A phenylalanine sits in a loop just beyond one of the strands of Exosporium protein D from Bacillus, the target of this tutorial. Our starting design, an 89-residue minibinder, lays a strand of its own alongside and brings its third helix against that ring. Nothing here is measured: structures and binding effects alike are computational predictions.

The target sequence, possibly one domain of the protein: MLDHHDKFNEESLKDESNTPNCFVENHIIGSTNSPVLVLVPGDTSHQPVLQDFTSNHNKTLLQLTSASLQGEDPLPLAVTIITKSPHNPITAIITESTRIFHVENFKSLSVSNTNSAQAGLNIFIQETFCICREE

The starting binder: SFYNASESQENPGIAYIWMGPPGEVISFEEIAEMLRTEEGIRRLKRLFDRMTEEEKEDMVDFLQELLQMPNYTEEERAVIRRLIELIRQ

Modelled complex:
Amino acid sequence: MLDHHDKFNEESLKDESNTPNCFVENHIIGSTNSPVLVLVPGDTSHQPVLQDFTSNHNKTLLQLTSASLQGEDPLPLAVTIITKSPHNPITAIITESTRIFHVENFKSLSVSNTNSAQAGLNIFIQETFCICREE
Amino acid sequence: SFYNASESQENPGIAYIWMGPPGEVISFEEIAEMLRTEEGIRRLKRLFDRMTEEEKEDMVDFLQELLQMPNYTEEERAVIRRLIELIRQ
């Protein structure tokens, strides 16, 4: 008989495994077909969109598109992605074409609008992280 | 719903915040709802108790920067100020 989950456990049986217990969770903002719209006023620098305040390791997918507002053509937006690691920020210009980013240890997303008119940023973000417990 | 972006452009949406192990993503709307009840306030305080002092300082600095931005309503600003107060307790 294997001794994995078959044991009724005292607290001390955590030492018996000595294997870290890890599970994966996802936190999702928006969806591929129904993104969240973030409005960005004209002449705005580095408006925060998503901020991670934890020390958890994560892998994050970001799907970003500039939205048409009230029938107007989408305006170009500059985005800045910062990671918890000492890497340089990732910067990009977001237009009507969707951009997809896969980043490790995501910390923050901000957006700048150098146009005088208000713009919109459509976002779909999926943060994937492991929670590990010492048992 | 805060995810329904068909609302007016004067409500551009406050940043989503990921805080507290195990990974809790809290929208502005969820925070505002939690602040309306004693149970919700206790849950927020438990989340803050799991944060390090550095993480709390970073969060307070972030929230104070939000208050400097021109695009939030007074209702949203009030929620942000209450959140700062709770973190500092």
């Amino acid at each position: 008989m294997l001794d994995h989950h078959d044991k009724f456990n005292e607290e001390s049986l955590k030492d018996e495994s000595n294997t870290p217990n890890c599970f994966v969770e996802n936190h999702i903002i928006g969806s591929t077909n129904s993104p969240v719209l973030v409005l960005v006023p004209g002449d705005t620098s580095h408006q925060p969109v998503l901020q991670d305040f934890t020390s958890n390791h994560n892998k994050t997918l970001l799907q970003l598109t500039s939205a048409s507002l009230q029938g107007e053509d989408p305006l170009p937006l500059a985005v800045t992605i910062i990671t918890k690691s000492p890497h340089n920020p990732i910067t990009a210009i977001i237009t009507e074409s969707t951009r997809i980013f896969h980043v490790e240890n995501f910390k923050s997303l901000s957006v700048s609008n150098t146009n005088s008119a208000q713009a919109g940023l459509n976002i779909f973000i999926q943060e994937t992280f492991c929670i590990c417990r010492e048992e | 719903s805060f995810y329904n972006a068909s609302e007016s452009q004067e409500n551009p949406g406050i940043a989503y915040i990921w805080m507290g192990p195990p990974g809790e993503v809290i929208s502005f709307e969820e925070i505002a709802e939690m602040l309306r009840t004693e149970e919700g306030i206790r849950r927020l305080k438990r989340l803050f108790d799991r944060m390090t002092e550095e993480e709390k300082e970073d969060m307070v600095d972030f929230l104070q920067e939000l208050l400097q931005m021109p695009n939030y309503t007074e209702e949203e600003r009030a929620v942000i100020r209450r959140l700062i107060e709770l973190i500092r307790q």

Every mutation is in the binder. Each mutant is built from, and compared with, the best design so far, called the reference.

Problem. Rate glutamate 55 to aspartate with leucine 66 to proline: is the pair predicted to help, hurt, or be neutral?

Solution. It hurts, and no reliable pose emerges. In the reference, helix residues Glu55 and Leu66 respectively hydrogen-bond to the target's Ser55 backbone and rest on its Pro48. Aspartate may fall short and proline may disrupt the helix, but the effects cannot be separated.

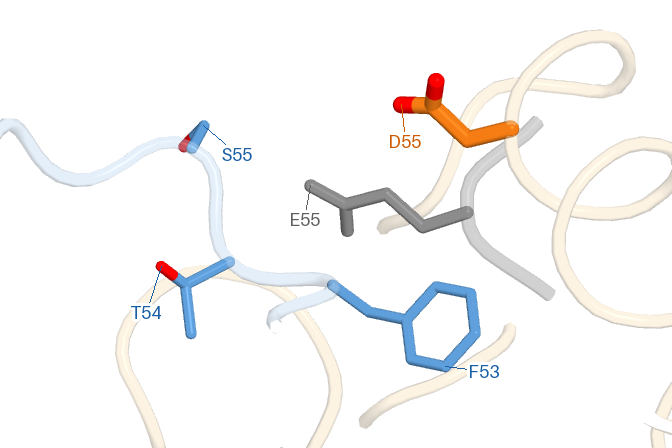
Glutamate 55 to aspartate near the target's Phe53, Thr54 and Ser55, with the old side chain gray, the new one orange and target residues blue. These views use one predicted model apiece and draw its polar contacts as dashes; the description keeps to bonds found in a majority of the models.

Problem. Tell me plainly whether phenylalanine 62 to leucine helps or harms predicted binding.

Solution. It harms, again leaving the pose uncertain. From the same helix, Phe62 covers the target's Pro48, Gln51 and Phe53. Leucine is hydrophobic too, but probably too small to span them.

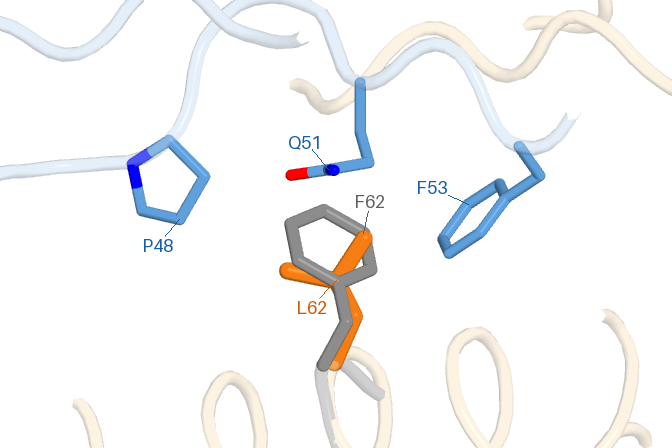
Phenylalanine 62 to leucine beside the target's Pro48, Gln51 and Phe53.

Problem. Could you tell me whether methionine 19 to phenylalanine with glycine 20 to leucine improves computed affinity?

Solution. Yes, greatly, and this mutant becomes the reference. Both old strand residues merely graze the target's Thr54. In a shifted pose, Phe19 lies against the target's His27, Ile29, Leu50, Asp52 and Glu127 and makes backbone hydrogen bonds with Gln51 and Phe53, while Leu20 leans on Phe53. Burying this surface plausibly explains the gain, though neither mutation is tested alone.

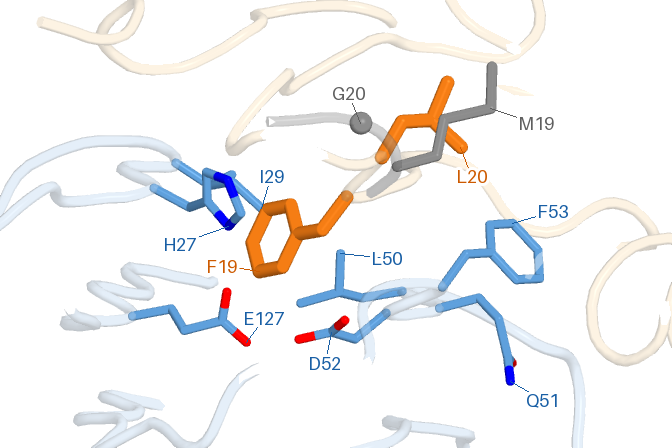
Methionine 19 to phenylalanine and glycine 20 to leucine, with the old binder laid onto the new pose, near the target's His27, Ile29, Leu50 and Phe53.

Problem. Does tyrosine 16 to valine with tryptophan 18 to phenylalanine strengthen the binder's modelled hold?

Solution. Yes, and both are carried forward. In the loop before the strand, Tyr16 contacts the target's Val36, Val38 and Val49; Val16 instead meets Pro48 and Leu50. Phe18 keeps the tryptophan's contact with the target's Phe53 and adds Gln51. Smaller side chains may let the binder settle better: the pose moves, and its Asp58 and Phe62 gain contacts with the target's Phe53 and Pro48, respectively.

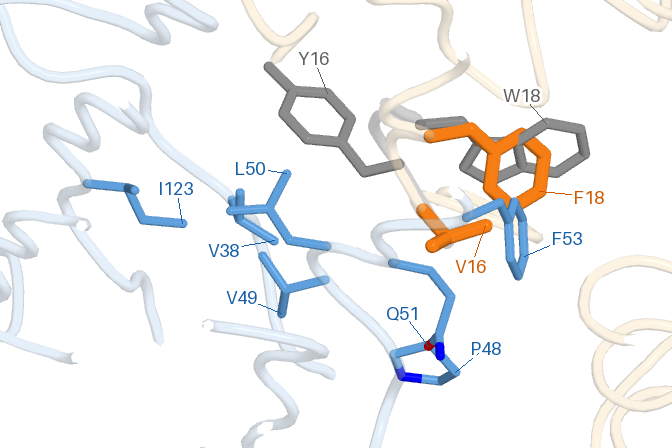
Tyrosine 16 to valine and tryptophan 18 to phenylalanine near the target's Val38, Pro48, Leu50, Gln51 and Phe53.

Problem. Is it true, as my colleague thinks, that phenylalanine 62 to glutamate lowers predicted affinity?

Solution. Yes, sharply, and the model finds no trustworthy pose. A charged carboxylate is probably costly to bury where the ring lies against the target's Pro48, Gln51 and Phe53.

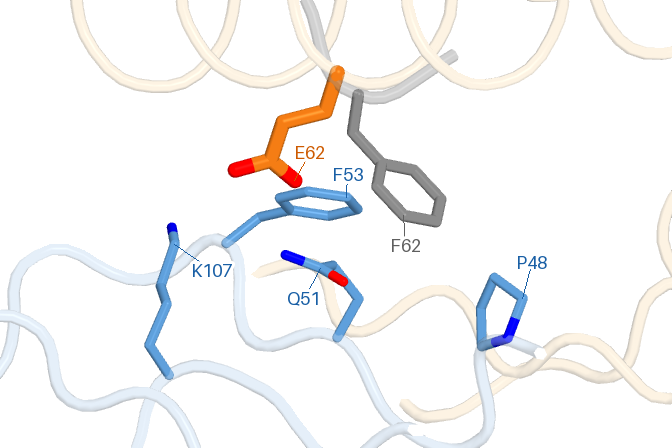
Phenylalanine 62 to glutamate, laid onto the earlier pose, near the target's Pro48, Gln51, Phe53 and Lys107.

Problem. Rate alanine 15 to glutamine for predicted binding: helps, hurts, or neutral?

Solution. It helps, giving a new reference. The loop's Ala15 only brushes the target's Val49. Gln15 reaches the target's Val38 and Leu39 and hydrogen-bonds to the Leu39 backbone. Its length and polar tip apparently outweigh the contacts the binder loses with the target's Leu50 and Gln51.

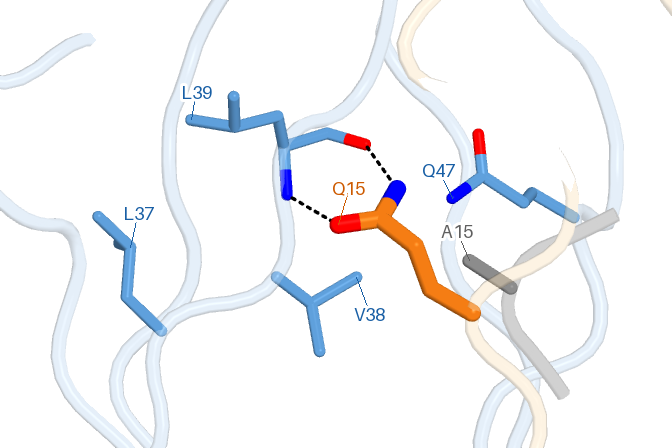
Alanine 15 to glutamine beside the target's Val38 and Leu39.

Problem. Tell me plainly whether glutamate 10 to alanine with methionine 59 to glutamine helps or harms modelled binding.

Solution. It harms considerably. The loop's Glu10 hardly reaches the target's Pro41 and Gln118, and Ala10 has no lasting contact. Helix residue Gln59 still meets the target's Phe53, but an amide may suit that ring less than methionine does. The binder's Phe19 also loses the target's Ile125. Either mutation could be responsible.

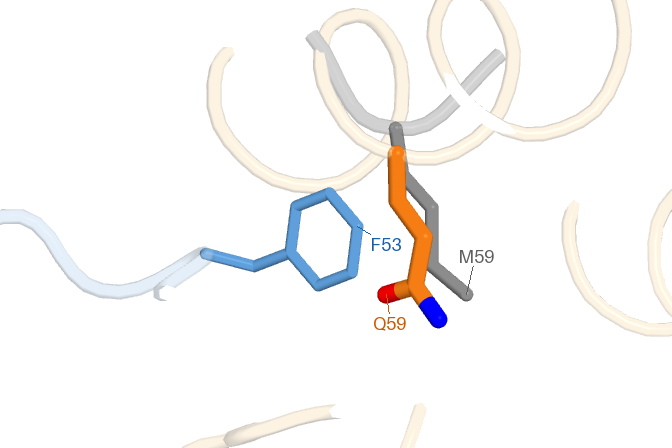
Methionine 59 to glutamine beside the target's Phe53.

Problem. Could you tell me whether phenylalanine 62 to leucine improves computed affinity in the present reference?

Solution. No, it drops. This time a pose is available: Leu62 keeps the target's Gln51 and Phe53 but loses Pro48, supporting the idea that the site needs the ring's breadth.

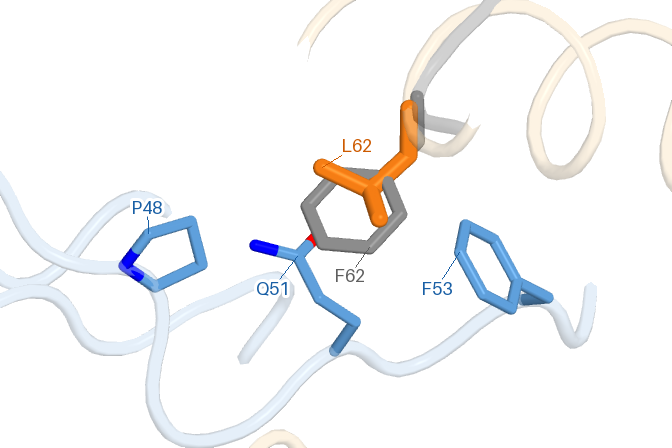
Phenylalanine 62 to leucine with the target's Pro48, Gln51 and Phe53.

Problem. Does alanine 5 to leucine with proline 22 to phenylalanine strengthen predicted binding?

Solution. Yes, and the reference takes both. Loop position 5 has no steady contact before or after, and loop position 22 touches the target's Ile131 either way. Phenylalanine may cover that isoleucine more fully, but the contacts do not settle the cause.

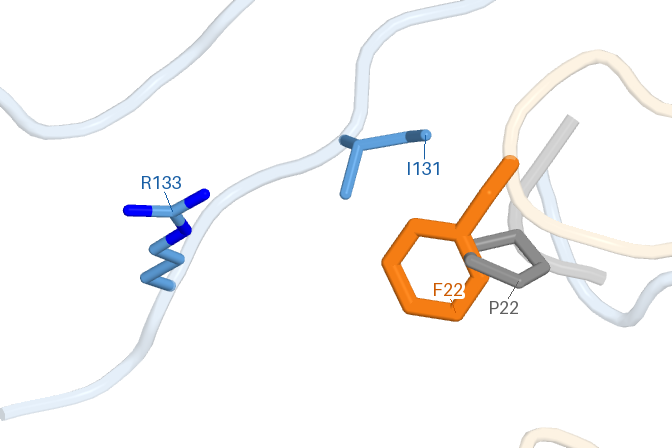
Proline 22 to phenylalanine near the target's Ile131 and Arg133.

Problem. Is my colleague right that glutamine 15 to alanine with valine 16 to glutamine weakens modelled binding?

Solution. Yes, by a wide margin. Ala15 gives up the hydrogen bond to the target's Leu39 and only skims the surface, while Gln16 keeps the target's Pro48 but loses Val49. The pose shifts, and contacts with the target's His27, Ile29 and Phe53 are lost. Undoing the earlier gain at position 15 probably contributes.

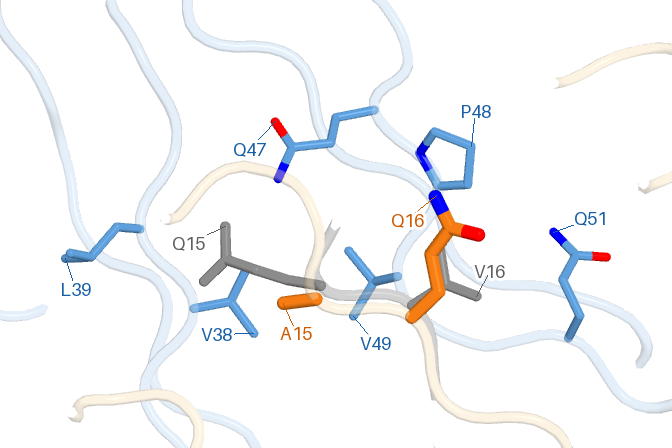
Glutamine 15 to alanine and valine 16 to glutamine near the target's Val38, Leu39, Pro48 and Val49.

Problem. Rate phenylalanine 19 to isoleucine with aspartate 58 to histidine: helpful, hurtful, or neutral in the prediction?

Solution. Hurtful. Ile19 preserves the strand pairing but no longer reaches the target's His27, Ile29, Leu50 or Ile125. On the helix, His58 lacks Asp58's salt bridge to the target's Lys107 and scarcely meets Phe53. Both lost packing and lost charge pairing could matter.

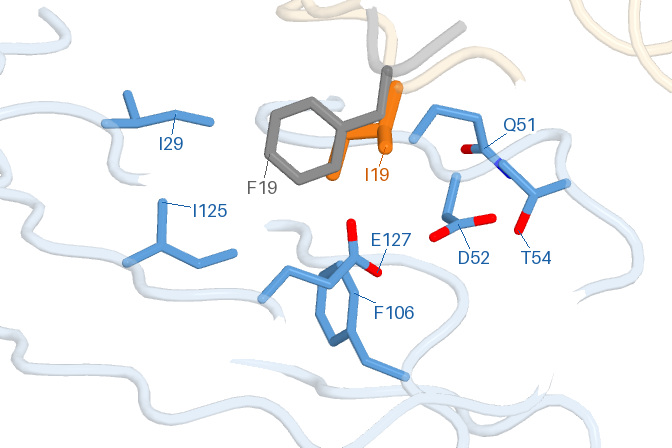
Phenylalanine 19 to isoleucine near the target's Ile29, Asp52, Ile125 and Glu127.

Problem. Tell me plainly whether glutamine 15 to leucine with phenylalanine 62 to serine helps or harms computed binding.

Solution. It harms badly. Leu15 keeps the target's Val38, but loses Leu39 and has no polar tip for the hydrogen bond. Little Ser62 retains only the target's Phe53. Each mutation thus removes something that earlier mutants suggest is useful.

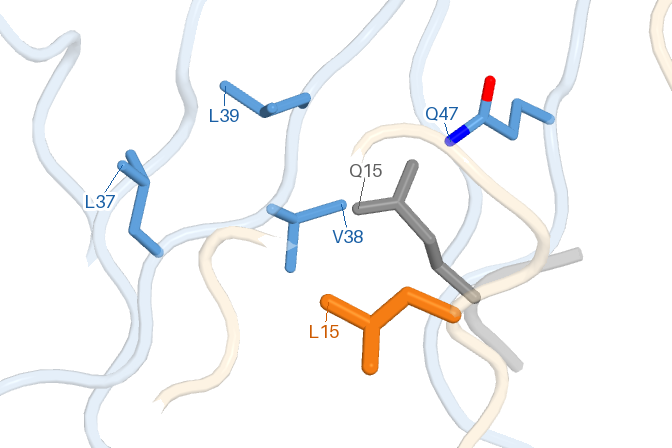
Glutamine 15 to leucine beside the target's Val38 and Leu39.

Problem. Could you tell me whether glycine 23 to leucine with phenylalanine 62 to serine improves predicted affinity?

Solution. No, it falls steeply. The loop's Gly23 lies lightly against the target's Asn26, His27 and Phe129, whereas Leu23 meets the target's Glu25. Neighboring binder residues lose their hold on the target's Ile131 and His27, and Ser62 again loses Pro48 and Gln51. The missing ring could explain much of this, so leucine's share is unknown.

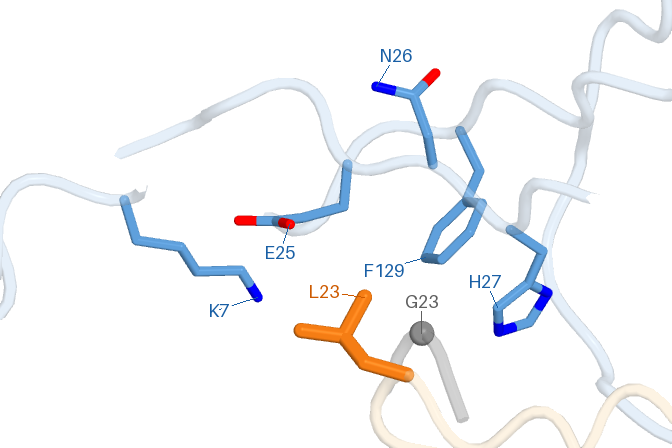
Glycine 23 to leucine near the target's Glu25, Asn26, His27 and Phe129.

Problem. Does isoleucine 17 to methionine with phenylalanine 18 to lysine strengthen the modelled interaction?

Solution. No, it becomes much weaker, with no dependable pose. Ile17 sits on the target's Ile29 and Leu50 and pairs its backbone with Val49 and Gln51, while Phe18 lies on the target's Phe53. Losing a branched, strand-favoring residue and putting a charge beside that ring could both be costly.

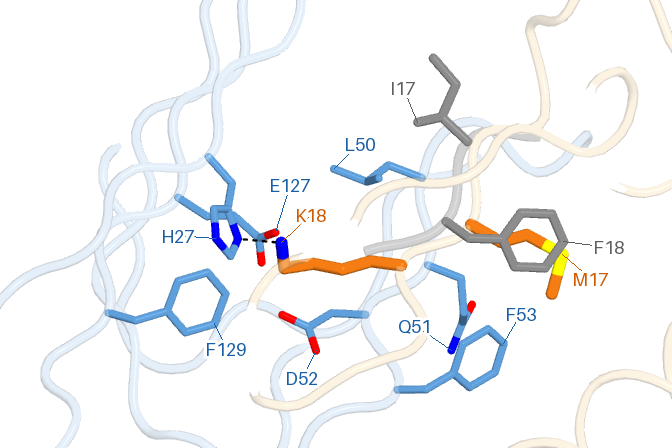
Isoleucine 17 to methionine and phenylalanine 18 to lysine near the target's Leu50, Gln51 and Phe53.

Problem. Is it true, as my colleague thinks, that phenylalanine 18 to glutamate alone reduces computed affinity?

Solution. Yes, severely, and the pose is again unresolved. Tryptophan and phenylalanine here both contact the target's Phe53, which suggests that the spot prefers an aromatic partner to a charge.

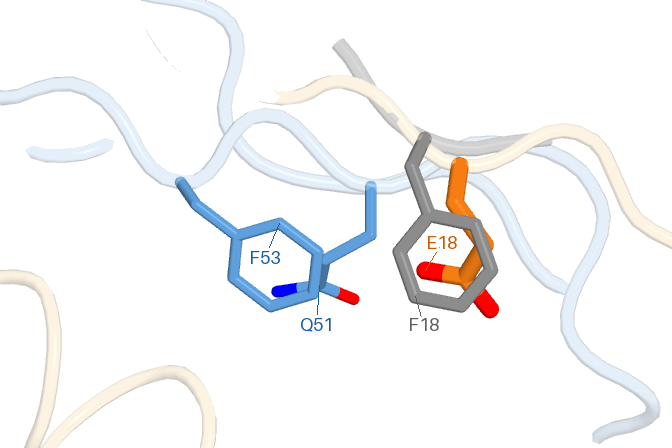
Phenylalanine 18 to glutamate beside the target's Gln51 and Phe53.

Problem. Rate phenylalanine 19 to tyrosine with glycine 23 to valine for predicted binding: helps, hurts, or neutral?

Solution. It hurts greatly. Tyr19 trades the target's His27 and Ile125 for Phe129. Val23 gains contacts with the target's His27, Phe129 and Ile131, but binder residues 20 to 22 lose contacts with His27, Thr54 and Ile131. The added hydroxyl or a crowded turn may displace them; the contacts alone do not explain so large a drop.

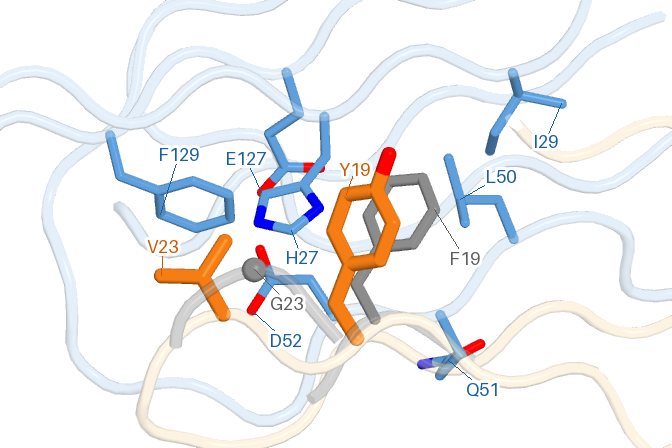
Phenylalanine 19 to tyrosine and glycine 23 to valine near the target's His27, Ile29, Glu127 and Phe129.

Problem. Tell me plainly whether leucine 66 to asparagine with tyrosine 72 to glutamine helps or harms modelled binding.

Solution. Neither, really, so the reference stays. Asn66 loosens the leucine's contact with the target's Pro48, and loop residue Gln72 loses the tyrosine's faint one. Meanwhile, the binder's Val16 and Phe18 pick up the target's Gln51. This edge of the interface seems forgiving.

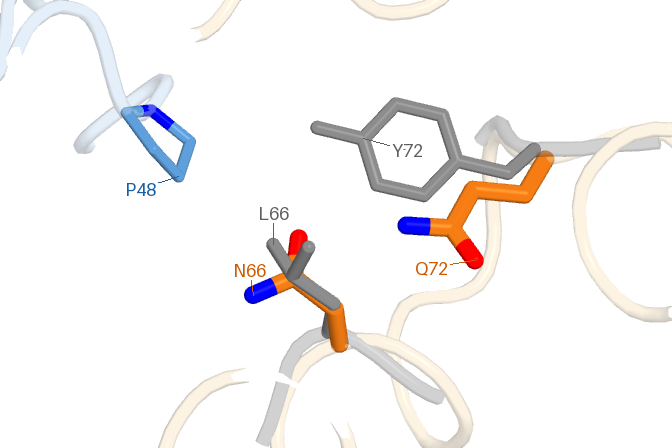
Leucine 66 to asparagine and tyrosine 72 to glutamine near the target's Pro48.

Problem. Could you tell me whether valine 16 to alanine with methionine 59 to glutamine improves predicted affinity?

Solution. No, it drops heavily, and no pose can be trusted. Alanine offers less surface than Val16 to the target's Pro48 and Val49, and glutamine again replaces the methionine against the target's Phe53. Both mutants containing Gln59 fare very poorly, which casts suspicion on it without isolating it.

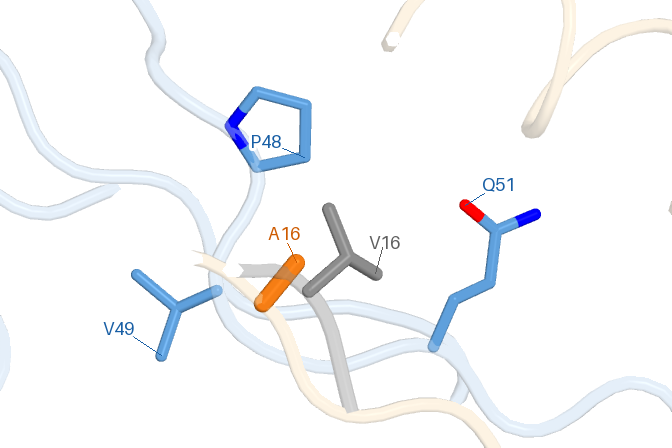
Valine 16 to alanine near the target's Pro48, Val49 and Gln51.

The best design overall is the reference established by alanine 5 to leucine and proline 22 to phenylalanine. It also carries Gln15, Val16, Phe18, Phe19 and Leu20. Its interface is confidently modelled, and it is predicted to bind far better than the start.

The final binder: SFYNLSESQENPGIQVIFFLPFGEVISFEEIAEMLRTEEGIRRLKRLFDRMTEEEKEDMVDFLQELLQMPNYTEEERAVIRRLIELIRQ

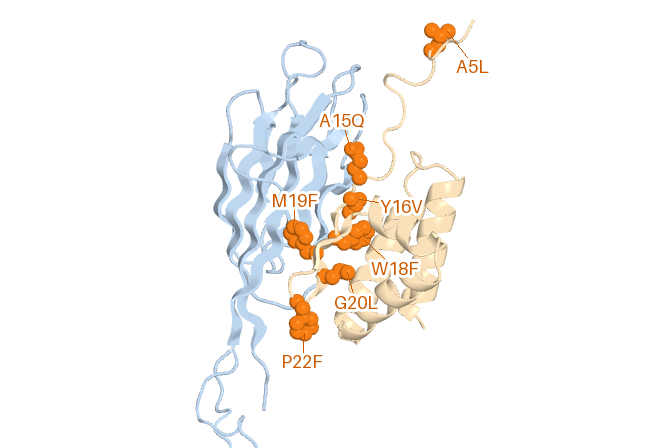
The final complex, with the target pale blue, the binder pale orange and side chains that differ from the start as orange spheres.

What does this target want? The predictions favor a binder strand, at positions 17 and 19, paired with the target's Val49, Gln51 and Phe53 backbone, with Ile17 and Phe19 covering the patch around the target's Ile29 and Leu50. They favor surrounding the target's Phe53 with nonpolar side chains: aromatic rings at binder positions 18 and 62, along with Leu20 and Met59. Around this core, the favored binder has Gln15 reaching the target's Leu39 backbone, Val16 on its Pro48 and Val49, Phe22 on its Ile131, and Asp58 paired with its Lys107.

The clearest things to avoid are glutamate at binder positions 18 or 62, a smaller side chain at 62, and alanine at 15. Paired mutations argue more tentatively against replacing Val16, Phe19 or Met59, enlarging Gly23, or putting proline in the helix, while positions 66 and 72 appear to tolerate polar amides.